The target is phage tail assembly chaperone G, from Bacillaceae: MIKLTLRNPETGKNNTYTETFVSSRHLREVVEFGTKTEKGELNEVEQLDEMITIVASAFSSENVTYDSILDGLSSNKLNETLDGIMTQILGGSDEDDESGKQKAEHTKSH

The starting design is an 82-residue minibinder: NRRLRRAARLTAEAARRVARRPDDPFVQEVYDLSVRVLGRLQRADAHAGEMSRAERERFRSRRDFLYALIEFLFRLDDEADQ

In silico complex, binder last:
Amino acid sequence: MIKLTLRNPETGKNNTYTETFVSSRHLREVVEFGTKTEKGELNEVEQLDEMITIVASAFSSENVTYDSILDGLSSNKLNETLDGIMTQILGGSDEDDESGKQKAEHTKSH
Amino acid sequence: NRRLRRAARLTAEAARRVARRPDDPFVQEVYDLSVRVLGRLQRADAHAGEMSRAERERFRSRRDFLYALIEFLFRLDDEADQ
């Protein structure tokens, strides 16, 4: 599940958007972003642009767009919010039903 | 730091998989990225006291993303190795 809150600039009110299904396409896009960033292939502006594009495409609501993300998030929260959503797409959650503490536990499948 | 130790263990396992399959480009890519990400996480941990408030706050969310990335890459590599 991914969640995004945007301020509507015309009303000043916040709207919260949630997606319960995030496709493997968006997961692939996040991994590709991580790869390019860690190889030094993207400058800061390019990173921001790719993050906004990935996040906008991950929400089905027509109200979540490149422009509404730029207009609806304060400048000092933009990168934190986008990083957080991409983390959620990767499934980096401790809100799973059982382990809040990390252990080297990989269930072997049979 | 438990999460950093886990990331190091996962990277070490990726290195062992490269040794077993030296010509597999997928296994090599997982290892290469994991090493880059782990190195960035280790440097940030070692120099946390030298970062400005804005740098620490900005990096905090990226750090969490980088941990999630290593953990995901290992799951992906583990499934391919089965």
């Amino acid at each position: 599940m991914i969640k995004l809150t945007l301020r509507n600039p015309e009303t000043g009110k916040n709207n919260t958007y949630t997606e319960t299904f995030v496709s493997s396409r968006h997961l692939r896009e996040v991994v590709e972003f991580g790869t390019k960033t860690e190889k030094g292939e993207l400058n800061e502006v390019e990173q921001l642009d790719e993050m906004i594009t990935i996040v906008a495409s991950a929400f089905s609501s027509e109200n979540v767009t490149y422009d509404s993300i730029l207009d609806g998030l304060s400048s000092n929260k933009l990168n934190e919010t986008l990083d957080g959503i991409m983390t959620q797409i990767l499934g980096g959650s401790d809100e799973d039903d059982e382990s809040g503490k990390q252990k080297a536990e990989h269930t072997k499948s049979h | 730091n438990r999460r950093l130790r886990r990331a190091a263990r996962l990277t070490a396992e990726a290195a062992r998989r490269v040794a077993r399959r030296p010509d597999d480009p997928f296994v090599q890519e997982v290892y290469d990225l994991s090493v880059r990400v782990l190195g960035r996480l280790q440097r940030a941990d070692a120099h946390a006291g030298e970062m400005s408030r804005a740098e620490r706050e900005r990096f905090r969310s990226r750090r969490d993303f980088l941990y999630a990335l290593i953990e995901f890459l290992f799951r992906l590599d583990d499934e391919a190795d089965q």

The site is mostly helical. The target's Leu27, Val30, Val31, Phe33, Gly34, Met86 and Leu90 form a hydrophobic patch, bordered by polar residues that include Glu38, Lys39, Gln47, Glu80 and Asp83. The binder lays its third helix across this patch, while its second helix meets the edge. The structures and binding effects here come from a prediction model, so they are plausible estimates and not measurements. Each mutant is made from, and compared with, the incumbent, the best design so far. Edits are always to the binder.

Ser61→Arg, in the third helix, makes the modelled interaction weaker. Serine fits against the target's Glu80 and Asp83 and hydrogen-bonds to the latter. Arginine forms a salt bridge with Glu80 but gives up Asp83, and the binder's neighbouring Arg62 loses its backbone hydrogen bond to that aspartate. The new charge pair apparently cannot replace the close fit of a small side chain.

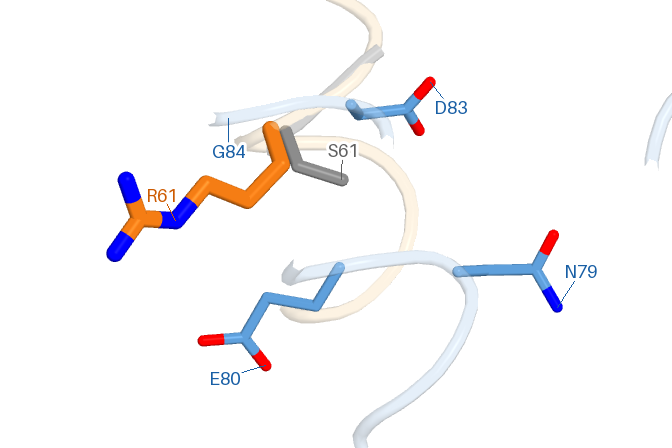
Ser61→Arg is shown with the old side chain in gray, the new one in orange, and target residues, including Glu80 and Asp83, in blue. The close-ups each come from a single predicted structure, whose polar contacts are dashed; the description keeps to bonds found in a majority of the models.

Arg60→Ser scores about level with the incumbent, which stays in place. A salt bridge to the target's Glu80 disappears, and serine finds no lasting partner, though the binder's Arg62 settles against the target's Asp83. The bridge seems dispensable, as charge pairs exposed to water often are.

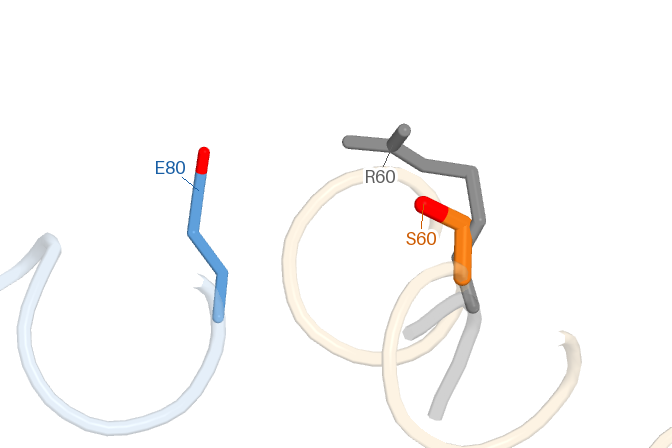
Arg60→Ser is shown beside the target's Glu80.

Farther along the helix, Arg75→Glu leaves predicted binding essentially unchanged. Arginine donates a hydrogen bond to the backbone of the target's Leu90, whereas glutamate makes no consistent contact. Neither that bond nor the positive charge appears to matter much.

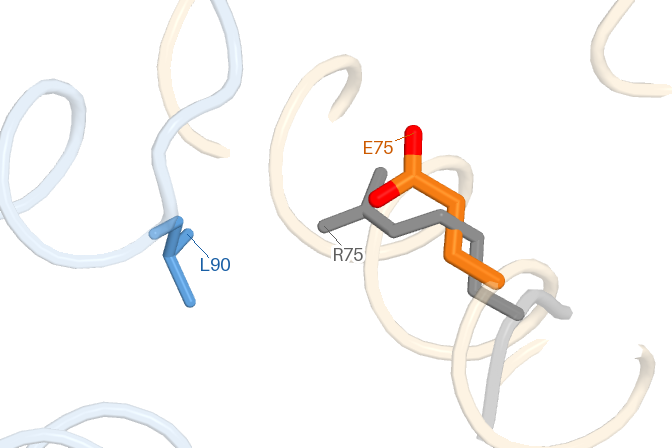
Arg75→Glu appears with the target's Leu90.

With Arg75→Asn, the result is also a tie. The shorter, neutral side chain loses the bond to the target's Leu90, the binder shifts, and its Arg62 stops hydrogen-bonding to the target's Gln47. Position 75 seems to accept quite different polar residues, and the starting design remains the incumbent.

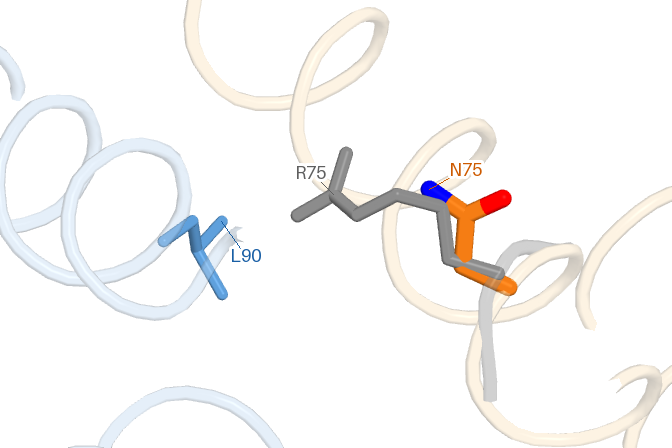
Arg75→Asn is drawn next to the target's Leu90.

Phe72→Asp brings no clear predicted gain or loss. The ring rests on the target's Leu27, Val31 and Leu90, while aspartate reaches only the leucines. The binder moves, loosening its contacts with the target's Thr35 and Asp83, and its Glu29 gains a salt bridge to the target's Lys39. A charge on a hydrophobic patch is usually costly, so the contacts do not readily explain this tie, and the edit is not kept.

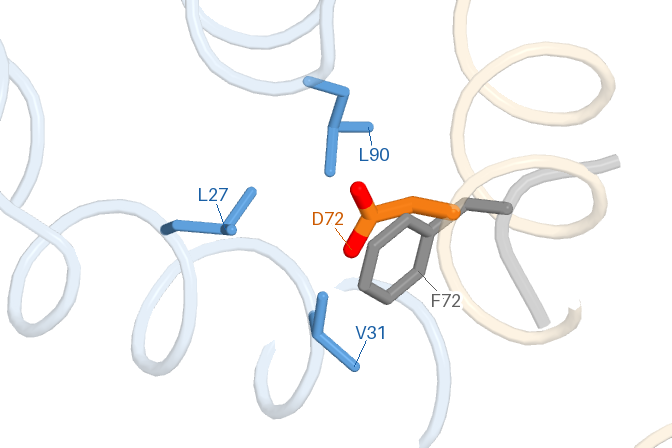
Phe72→Asp is shown among the target's Leu27, Val31 and Leu90.

Arg62→Lys scores below the incumbent. Lysine preserves the salt bridge and backbone hydrogen bond with the target's Asp83, but not the hydrogen bond to its Gln47. Nearby, the binder's Phe65 and Leu66 lose touch with the target's Phe33 and Glu38, respectively. Charge alone seems insufficient here, perhaps because arginine's broad guanidinium group can link partners that lysine's amine cannot span.

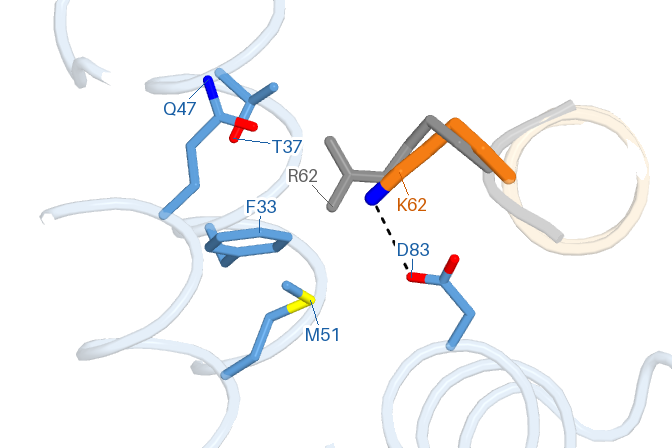
Arg62→Lys appears with target residues including Phe33, Gln47 and Asp83.

Phe65→Trp produces a large predicted loss. Phenylalanine sits in the middle of the patch, against the target's Val30, Phe33, Gly34, Met86 and Leu90. Tryptophan leaves Val30 and reaches the target's Thr87 and Asp83, hydrogen-bonding to the aspartate. The binder's second helix also trades its contact with the target's Thr35 for polar ones. The larger ring probably fits the hydrophobic centre less well, despite its new partners.

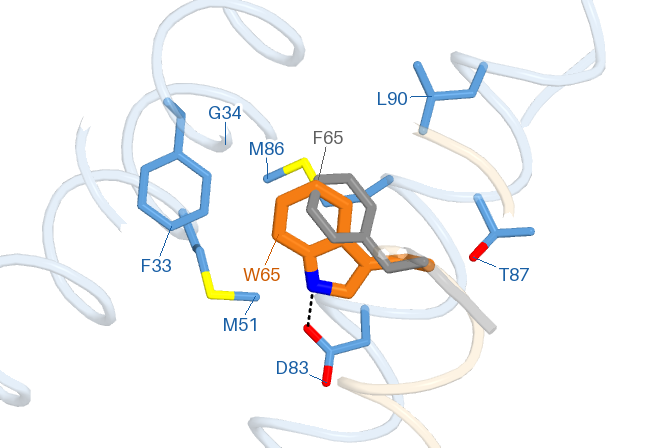
Phe65→Trp is shown with the target's Phe33, Asp83, Met86, Leu90 and their neighbours.

The modelled interaction gets weaker with Ala68→Trp. Alanine touches the target's Leu90, and tryptophan extends that contact to Thr87 and the loop residues Gly91 and Gly92 of the target. No lost contact accounts for the result, though the bulky ring may crowd the loop.

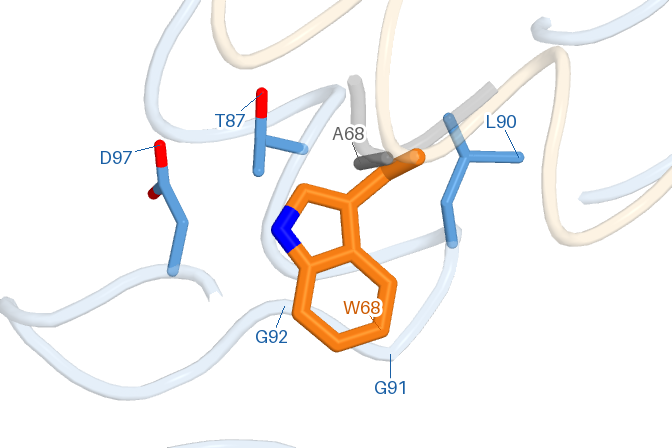
Ala68→Trp is drawn with target residues including Thr87, Leu90, Gly91 and Gly92.

Phe65→Thr scores far below the incumbent. The ring's hydrophobic contacts give way to hydrogen bonds with the target's Thr87 and the backbone of its Asp83. The binder shifts, and its Leu33 and Arg36 come away from the target's Thr35 and Lys39. Both a larger and a smaller residue now fare badly at position 65, suggesting that phenylalanine's shape is worth more than added hydrogen bonds.

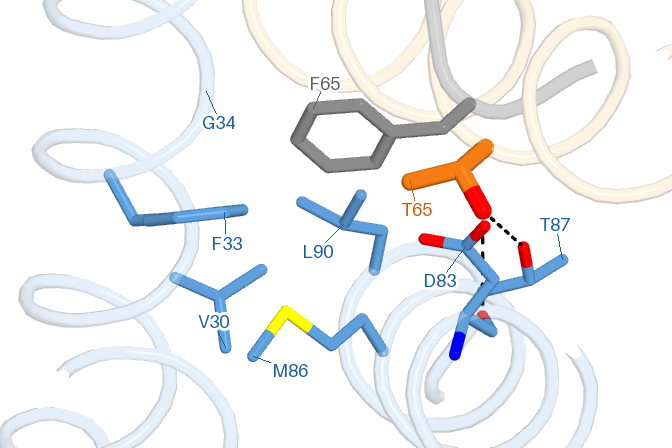
Phe65→Thr appears among target residues including Val30, Phe33, Asp83 and Thr87.

In the second helix, Arg40→Ser makes the modelled interaction stronger and becomes the incumbent. A salt bridge with the target's Glu38 turns into a hydrogen bond, the pose adjusts, and the binder's Arg62 nestles against the target's Asp83. The shorter side chain may let the helices seat more comfortably. That Arg62 contact also appears in mutants that lose, so it is unlikely to be the whole explanation.

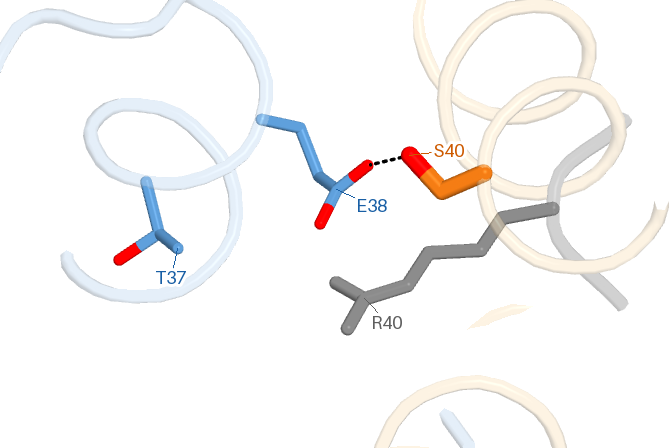
Arg40→Ser is shown beside the target's Thr37 and Glu38.

Added on top of Ser40, Val37→Met gives a predicted gain and is carried forward too. Both valine and methionine only graze the target's Glu38, so direct contact does not explain it. As the binder repositions, its Ala68 and Leu69 gain contact with the target's Thr87 and Val31. Meanwhile its Arg62 eases off the target's Phe33 and Asp83, and its Glu57 approaches the target's similarly charged Glu80. The benefit may lie in how the third helix sits overall.

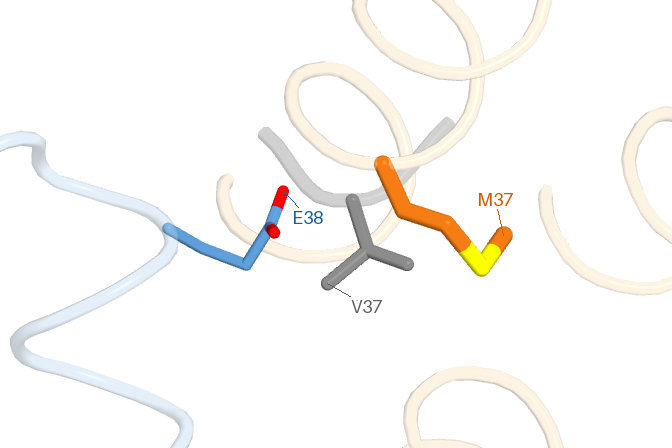
Val37→Met is drawn with the target's Glu38.

Arg6→Glu, in the first helix, scores below this new incumbent. Neither residue has a stable contact with the target, so the effect is presumably indirect. In the altered pose, the binder's Phe26 meets the target's Leu27, Arg28 and Val31, but its Leu33 leaves the target's Thr35. The binder's Ser61 also loses its contact with the target's Glu80 and its hydrogen bond to Asp83.

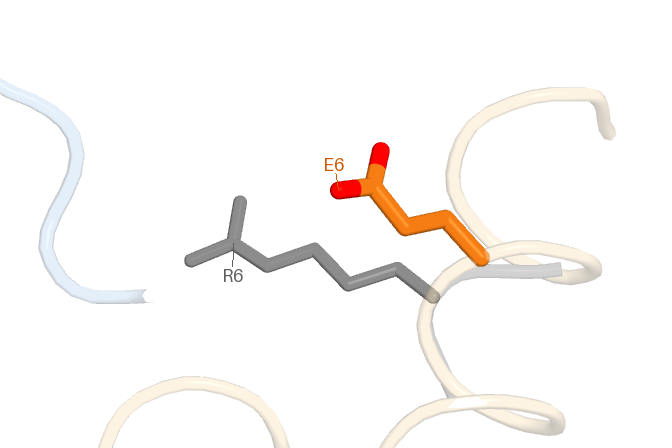
Arg6→Glu is shown with the old binder laid onto the new pose and no target residue close enough to draw.

Arg43→Ala makes little difference to predicted binding, and the incumbent stands. This second-helix position has no regular partner on the target before or after the edit. The binder's Ala68 slips off the target's Thr87, apparently at little cost.

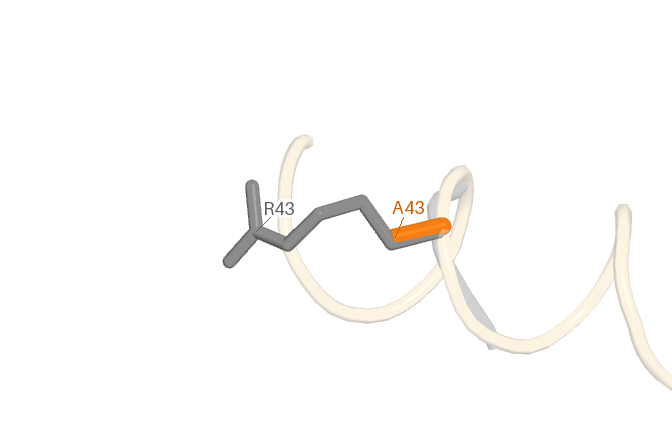
Arg43→Ala appears with the old binder superimposed on the new pose, too far from the target for its residues to be shown.

Ser61→Arg, now in the design carrying Met37 and Ser40, makes the modelled interaction much weaker. Arginine again gives up serine's close fit and hydrogen bond with the target's Asp83, and this time it leans on the target's Glu80 without forming a salt bridge. That missing compensation could explain why the penalty is larger than before.

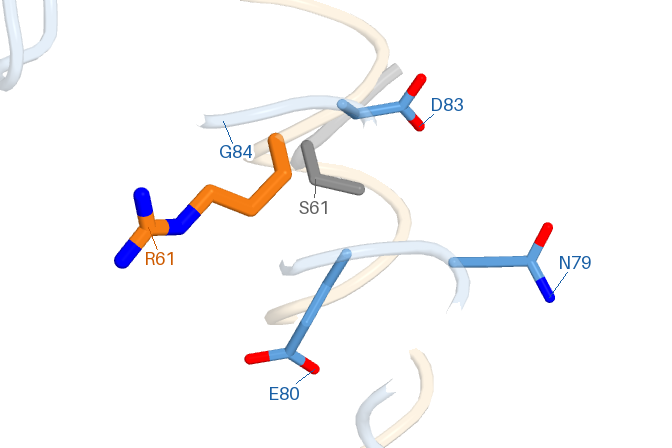
Ser61→Arg is drawn with the target's Asn79, Glu80, Asp83 and Gly84.

For Arg58→Trp, the predicted loss is large. Arginine lies against the target's Asn79, and tryptophan touches its Asp83 as well. The binder moves, bringing its Phe26 and Glu29 onto the target around Val31. In exchange, its Leu33, Ser61 and Arg62 lose their respective contacts with the target's Thr35, Glu80 and Gln47. A rigid, bulky ring seems to disrupt this polar corner.

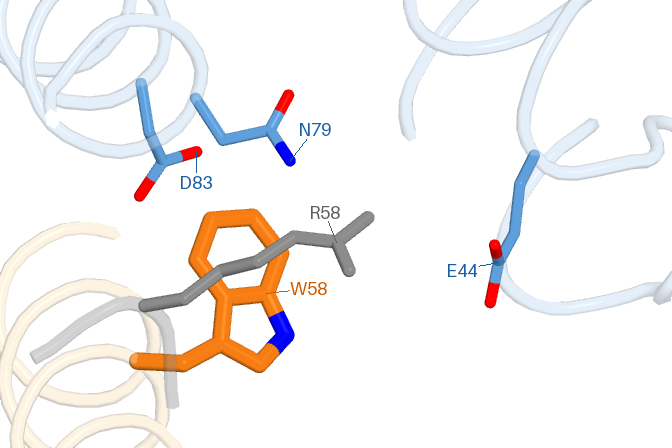
Arg58→Trp is shown near the target's Glu44, Asn79 and Asp83.

Arg62→Thr scores far below the incumbent. Threonine can hydrogen-bond to the target's Asp83, but the salt bridge and the link to its Gln47 are gone. The pose changes, costing the binder's Ser61 its bond to Asp83 and its Ala68 the contact with the target's Thr87. Taken with the milder loss for lysine, this suggests that position 62 needs both charge and hydrogen-bonding reach.

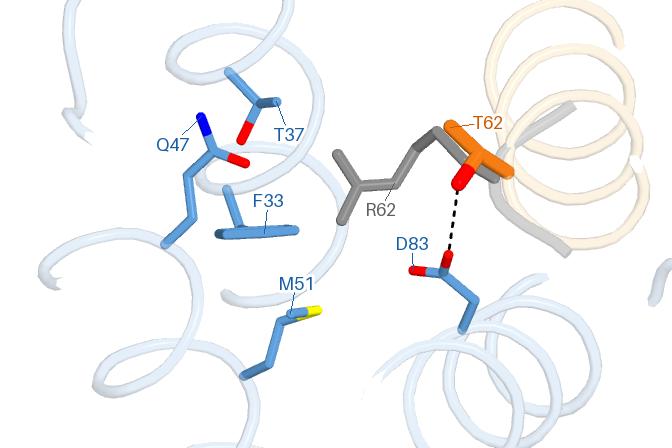
Arg62→Thr appears with target residues including Phe33, Gln47 and Asp83.

The best design carries Val37→Met and Arg40→Ser, scores far above the start, and has a confidently predicted interface: NRRLRRAARLTAEAARRVARRPDDPFVQEVYDLSVRMLGSLQRADAHAGEMSRAERERFRSRRDFLYALIEFLFRLDDEADQ

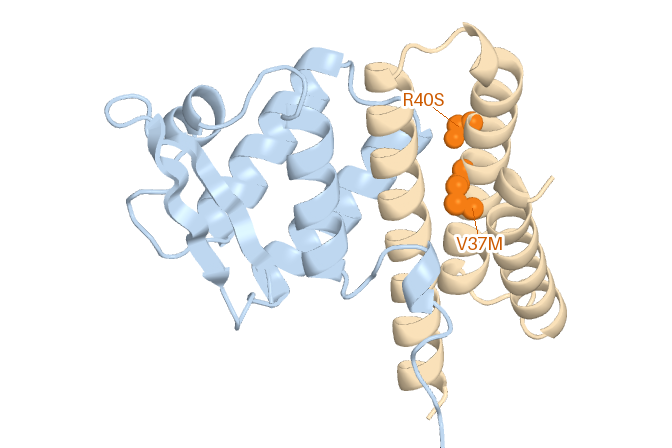
The final complex shows the target in pale blue and the binder in pale orange, with the binder's Met37 and Ser40 side chains as orange spheres.

Against this target, the predictions favor a helix that pairs a well-fitted hydrophobic centre with a precise polar edge. The binder's Phe65 supplies the centre, with Leu69 alongside it, and alanine does better than a bulky ring at 68. At the edge, the preferred arrangement is a small hydrogen-bonding serine at 61 facing the target's Asp83, and an arginine at 62 linking that aspartate to the target's Gln47. On the second helix, methionine at 37 and serine at 40 are favored, probably for their effect on how the binder sits.

Binder positions 43, 60, 72 and 75 tolerate the replacements tried. The predictions argue against tryptophan at 58, 65 or 68, threonine at 65, arginine at 61, and shortening Arg62. An extra contact or salt bridge seems to be worth little here if it disturbs the fit around the binder's Phe65 or the target's Asp83.